Engineer: This site mixes greasy side chains with charges and backbone groups that need polar partners, so a binder has to cover the first while satisfying the rest. The target is a DUF1840 domain-containing protein from Gammaproteobacteria, and the binder is a nanobody.

Target sequence: MLVTFKTKYYSEITLFGHIATHLLNIMGHSGTVPGAFRPEELPAALQKLMIAVDDKTNMTTDTTIDDDNDDEHDVSLRSRALPVIALLQSAIDANVNVMWE

Starting nanobody: DVQLVESGGGLVQPGGSLRLSCAASGFTSSILERGWFRQAPGKEREFIGAISYSTGSIYYEVSEKGRFTISRDNSKNTLYLQMNSLRPEDTAVYYCAAEVLVNPRNIYIYWGQGTLVTVSS

Folding the sequences together gives this model.
């Protein structure tokens, strides 16, 4: 399916559903569609998403090499996450909800 | 600047097979995923599956139970949908789509015009 993130003052962002669900899980949501974050929930959701993007770039230094999937997933995650981060930040600044459907 | 063109649709008997193609032009290295959708008359558009351009991983919607296979030929910039064991309920317009990072702050979905598949005895 397709999932569209919407907020009042930012261009909507449409993703393939499995990608949108993955991002929502990172943000601490079950990933059910449709859904929404209230304005008070947005800072925690944004923080979780930013940590996930940043952690993948920093975490591989001291770990034994058993998995080769992380680097490609990190690049793909960052590319999709950055627009969603911008949408969440816009909603936080304006104190409005974010919804998806 | 991006154009997607589906081909390979037509009339096929139940139990038959069909391979759809989606040729892309105007693409850059900004493609995140490409995928297949379908829409039967009077129904909502349904997701079939997609392939990640960074990892090559393929995701399928579970409802098709392995009858459909997605593949690509990067040398021809073409996405394929192999459909086997076709049933009348597979009758729909089939669309390919591309998820593209158009700038660091925006993602856009490009669509082809669709190709009709009719499964009828």
């Amino acid at each position: 399916m397709l999932v569209t993130f919407k907020t009042k003052y930012y261009s909507e962002i449409t993703l393939f559903g499995h990608i949108a669900t993955h991002l929502l899980n990172i943000m601490g949501h079950s990933g059910t569609v449709p859904g929404a974050f209230r304005p008070e929930e947005l800072p925690a959701a944004l923080q979780k998403l930013m940590i996930a993007v940043d952690d993948k770039t920093n975490m591989t230094t001291d770990t034994t090499i058993d998995d080769d999937n992380d680097d490609e997933h990190d690049v793909s995650l960052r590319s999709r996450a950055l627009p969603v981060i911008a949408l969440l930040q816009s909603a936080i600044d304006a104190n409005v909800n974010v919804m998806w459907e | 600047d991006v154009q997607l063109v589906e081909s390979g649709g037509g009339l096929v008997q139940p139990g038959g097979s069909l391979r759809l193609s989606c040729a892309a032009s105007g693409f850059t290295s900004s493609i995140l995923e490409r995928g297949w959708f379908r829409q039967a008359p009077g129904k909502e558009r349904e997701f079939i599956g997609a392939i990640s351009y960074s990892t090559g991983s393929i995701y399928y919607e579970v409802s098709e139970k392995g009858r459909f296979t997605i593949s690509r030929d990067n040398s021809k910039n073409t996405l394929y949908l192999q459909m086997n064991s076709l049933r009348p309920e597979d009758t729909a317009v089939y669309y390919c789509a591309a998820e593209v990072l158009v700038n660091p702050r925006n993602i856009y979905i490009y669509w082809g015009q669709g190709t009709l598949v009719t499964v009828s005895s």

How do they meet?

Analyst: The structures, like every effect on binding, are computed rather than measured. Binder F37, A50 and I109 gather around F16 on a target strand, while binder E33 and E99 form salt bridges to R80 on a target helix. Each trial mutates the running best and is compared with it.

Engineer: What would you expect from L32F?

Analyst: Expect roughly unchanged binding. In CDR1, leucine rests against target R80, and phenylalanine reaches S79 as well. Binder E99 gains packing on target R80, but binder I109 loses it on target F16, so the changes may offset each other. Leucine stays.

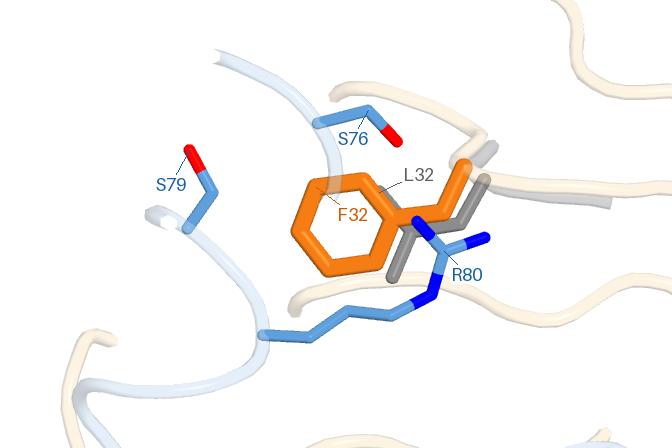
L32F with the old side chain in gray, the new one in orange and target S76, S79 and R80 in blue. Throughout, dashed lines are the polar contacts of just the one model drawn; the text counts only contacts that most of the models share.

Engineer: Rate G35Y: helps, hurts or neutral?

Analyst: It hurts predicted binding. This CDR1 glycine only grazes target F16, and the tyrosine variant cannot be placed reliably on the target. There is probably too little room for a ring. Glycine stays.

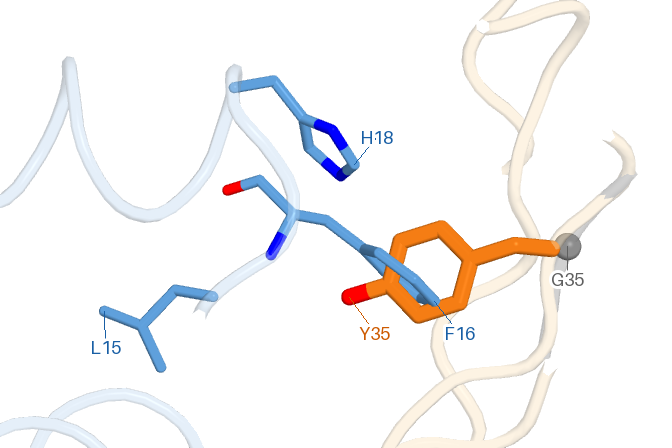
G35Y laid onto the earlier design's pose, with target L15, F16 and H18.

Engineer: Do S54R and N106E together make a weaker binder?

Analyst: Not weaker; predicted stronger, in fact. In CDR2, serine only skims target E72 and S76, whereas arginine lies against E72 and pairs with its charge. In CDR3, position 106 stays marginal, brushing target P83. Binder L32 gains target S79, and binder R105 loses its backbone hydrogen bond to target Y10. The salt bridge is a tempting explanation, but neither mutation can be credited alone. Both carry forward.

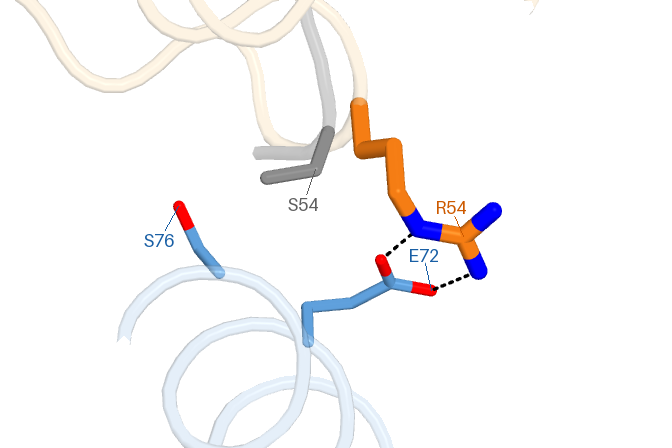
S54R with target E72 and S76.

Engineer: I need a binder at least as good as the running best. Does R34T clear that bar?

Analyst: Yes, and it is predicted to surpass it. This CDR1 residue hardly meets target F16 as either arginine or threonine, so the contacts do not explain the gain. T34 is kept.

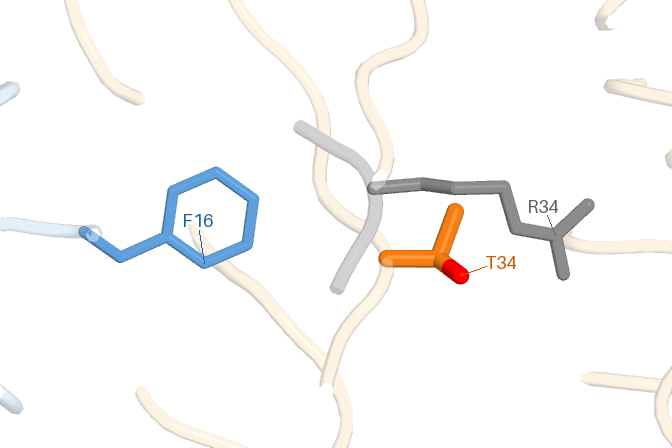
R34T beside target F16.

Engineer: Classify the effect of G35T on affinity: enhancing, neutral or detrimental?

Analyst: Strongly detrimental, by prediction. Glycine sits at the edge of target F16, and with threonine no dependable complex emerges. Since tyrosine also loses, even a modest side chain may crowd this spot or disturb the nanobody's own packing. Glycine stays.

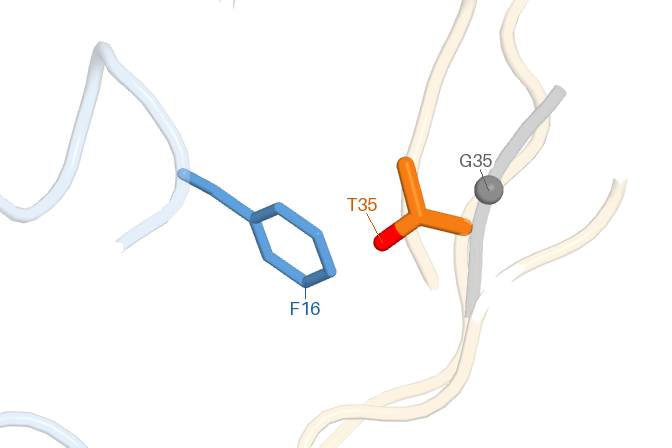
G35T beside target F16.

Engineer: Does R54K weaken or strengthen the grip?

Analyst: Neither; the modelled grip is essentially unchanged. In the running best, arginine now leans on target V75, while lysine merely brushes target S76. Giving up that packing costs little, which suggests it bears little load. Arginine stays.

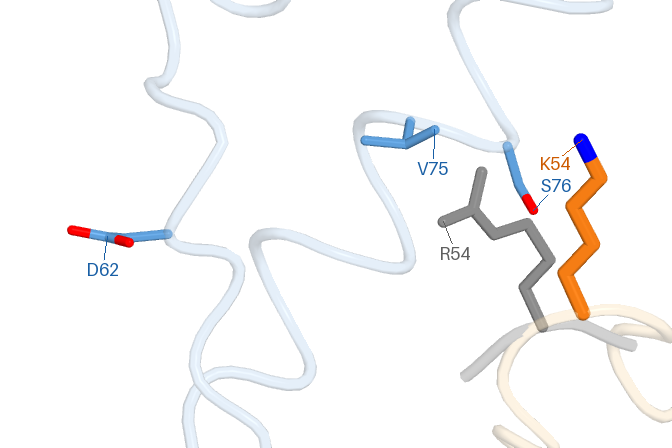
R54K with target D62, V75 and S76.

Engineer: What would you expect from I109Y?

Analyst: Expect much weaker binding. This CDR3 isoleucine sits against target T14, and the tyrosine variant has no trustworthy placement. A long ring with a polar tip may not fit against the target's strand. Isoleucine stays.

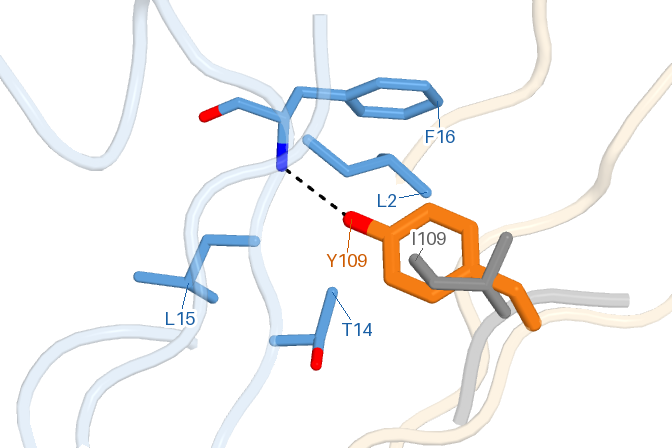
I109Y with target L2, T14, L15 and F16.

Engineer: Does E99I help, hurt or make no difference?

Analyst: It hurts badly in the prediction. This CDR3 glutamate lies against target L15 and F16, hydrogen bonds to the F16 backbone and forms a salt bridge with target R80. Isoleucine can supply neither polar interaction, which probably explains why the variant finds no convincing fit. Even among hydrophobic neighbours, a charge can suit a site that offers it partners. Glutamate stays.

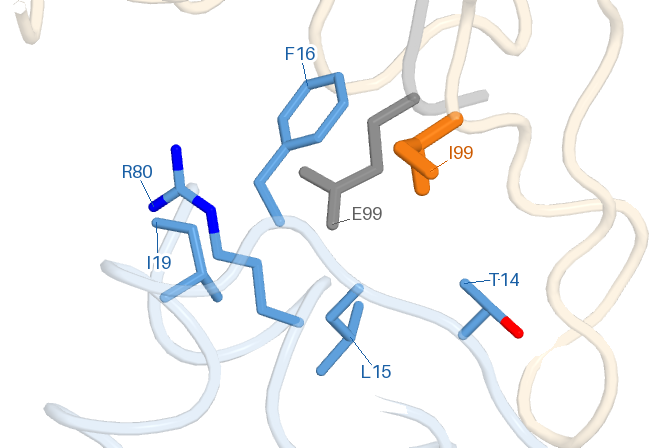
E99I with target T14, L15, F16, I19 and R80.

Engineer: Does I109A make a weaker binder?

Analyst: Yes, a far weaker one is predicted. Alanine removes most of the side chain that meets target T14, and the bound arrangement becomes uncertain. Taken with tyrosine, this suggests a space that must be filled without being overfilled. The running best stands.

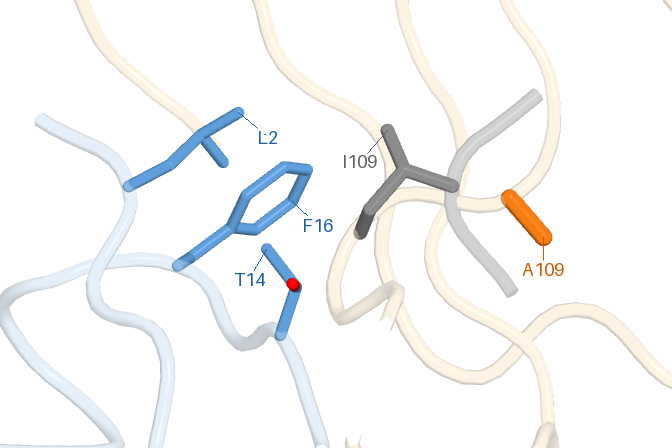
I109A laid onto the earlier design's pose, with target L2, T14 and F16.

Engineer: Does Y108S with I109V at least match the running best?

Analyst: Yes, and it surpasses it in predicted binding. Where isoleucine meets only target T14, valine nestles against L2, T14 and F16. Binder Y108 has no consistent contact, and serine just grazes target T14. Binder I107 gains a backbone-to-backbone hydrogen bond with T14, and binder R105 regains its backbone bond to target Y10. The smaller pair may let CDR3 settle closer to the strand, though their contributions cannot be separated. Both carry forward.

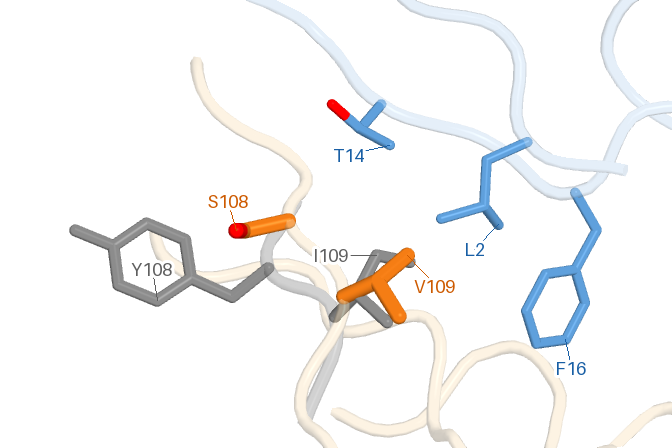
Y108S and I109V with target L2, T14 and F16.

Engineer: Is G35M with I107E enhancing, neutral or detrimental?

Analyst: Severely detrimental to predicted affinity. Binder I107 covers target I13, L15, R80 and P83, while G35 scarcely reaches target F16. The variant cannot be positioned with confidence. Glutamate would put a charge in a largely greasy patch, but methionine adds bulk where other side chains have already lost, so either could be responsible. Neither is kept.

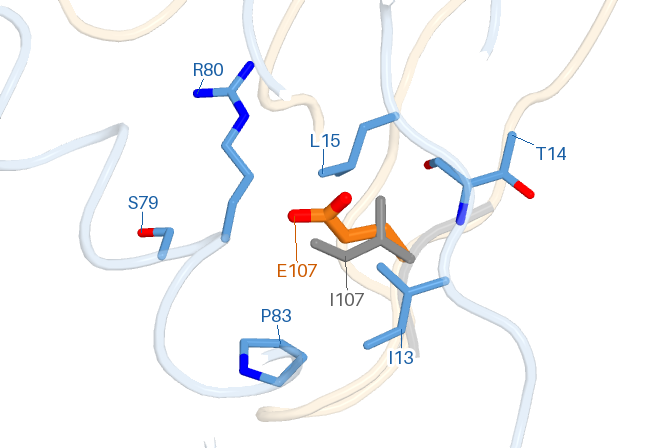
I107E laid onto the earlier design's pose, with target I13, T14, L15, S79, R80 and P83.

Engineer: Do E106M and S108Y together weaken or strengthen the grip?

Analyst: They weaken the modelled grip. Position 106 goes from skimming target E12 and P83 to skimming S11 and P83, and position 108 grazes target T14 either way. Binder E33 also loses its packing on target I19. These small shifts do not show which mutation is responsible, and both are dropped.

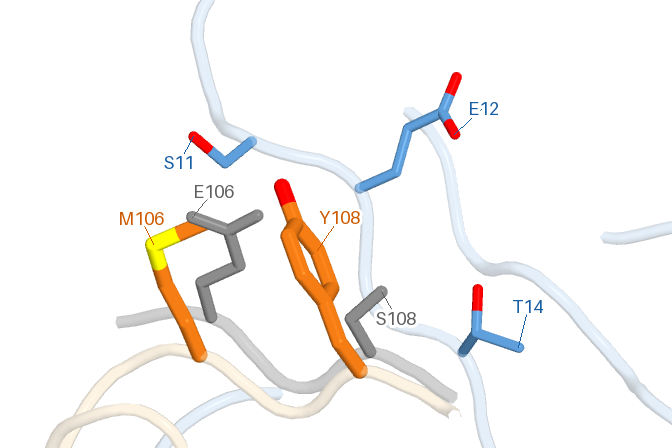
E106M and S108Y with target S11, E12 and T14.

Engineer: What would you expect from R105L?

Analyst: Expect weaker binding. This CDR3 arginine lies against target Y10 and hydrogen bonds to it through both backbone and side chain. Leucine meets target A86 instead, while binder R54 loses target V75 and binder I107 loses target I13. The new hydrophobic contact seems a poor trade for the polar attachment. Arginine stays.

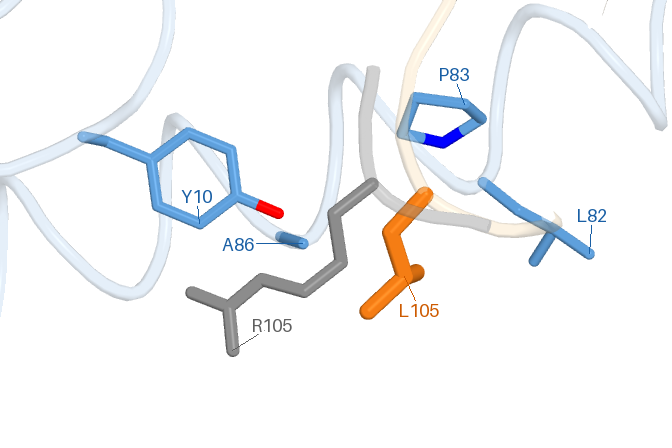
R105L with target Y10, L82, P83 and A86.

Engineer: Rate R54S: helps, hurts or neutral?

Analyst: Neutral, as predicted binding goes. Arginine here touches target V75 and hydrogen bonds to the backbone of target E72, while serine makes no lasting contact. Those interactions look dispensable. That hints that N106E mattered in the earlier pair, although the surrounding sequence has since changed. Arginine stays.

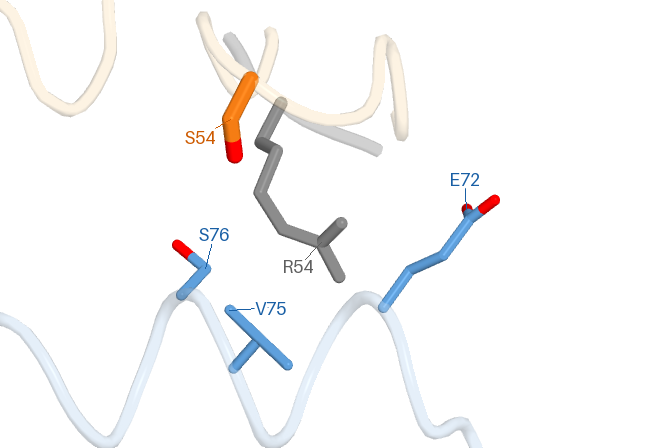
R54S with target E72, V75 and S76.

Engineer: Does L32F make the current running best a weaker binder?

Analyst: Not weaker; this time it is predicted stronger. As before, leucine meets target R80, and phenylalanine spans S79 and R80. Now, however, no contact is lost elsewhere. The broader ring may pay off because the intervening mutations let CDR3 keep its hold on target F16. F32 carries forward.

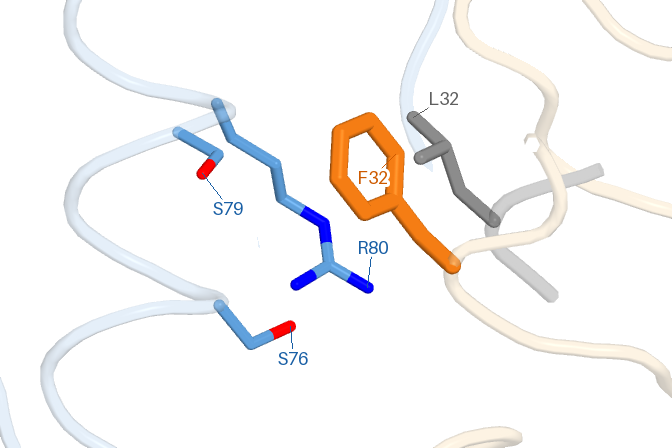
L32F with target S76, S79 and R80.

Engineer: Does E106T clear the bar set by the running best?

Analyst: Yes, its predicted binding is better. Glutamate rests on target S11, whereas threonine hydrogen bonds to the backbone of target E12. A short side chain with a hydroxyl plausibly suits this loop, and it removes a negative charge near that acidic residue. Binder R54 also trades packing on target V75 for a salt bridge with target E72. T106 is kept.

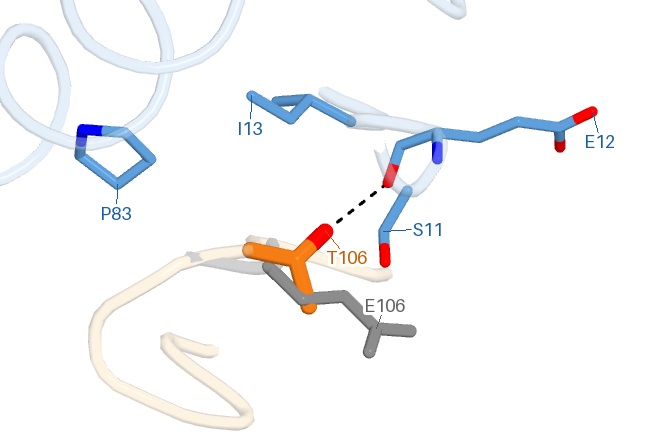
E106T with target S11, E12, I13 and P83.

Engineer: Which design ranks highest overall?

Analyst: The one that differs from the start by L32F, R34T, S54R, N106T, Y108S and I109V. It is predicted to bind far better than the start, and its interface is modelled with confidence.

Final sequence: DVQLVESGGGLVQPGGSLRLSCAASGFTSSIFETGWFRQAPGKEREFIGAISYRTGSIYYEVSEKGRFTISRDNSKNTLYLQMNSLRPEDTAVYYCAAEVLVNPRTISVYWGQGTLVTVSS

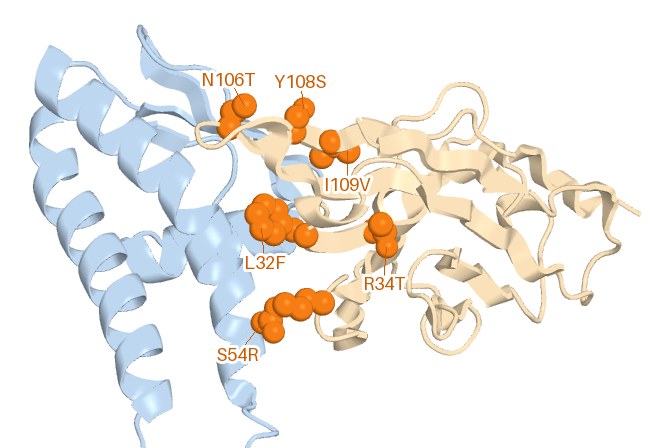
The whole final complex, with the target pale blue, the binder pale orange and side chains that differ from the start as orange spheres.

Engineer: What does this target want from a binder?

Analyst: The predictions favor a close hydrophobic fit around target L2, L15 and F16, with acidic partners for target R80. Binder F37, F47, A50 and W111 supply part of that cover and E33 supplies a salt bridge, though no trial varies them.

In the binder's CDR3, they favor glutamate at 99 to link target R80 with the F16 backbone, arginine at 105 against target Y10, and threonine at 106 for the backbone of target E12. Isoleucine at 107 spans the target's strand and helix, and small serine at 108 works well alongside compact, branched valine at 109. In CDR1, they favor glycine at 35, threonine at 34 and, in the later sequence, phenylalanine at 32. Binder position 54 is tolerant, with lysine or serine doing about as well as arginine.

They disfavor adding a side chain at binder position 35, replacing E99 or R105 with a hydrophobic residue, and going as large as tyrosine or as small as alanine at 109.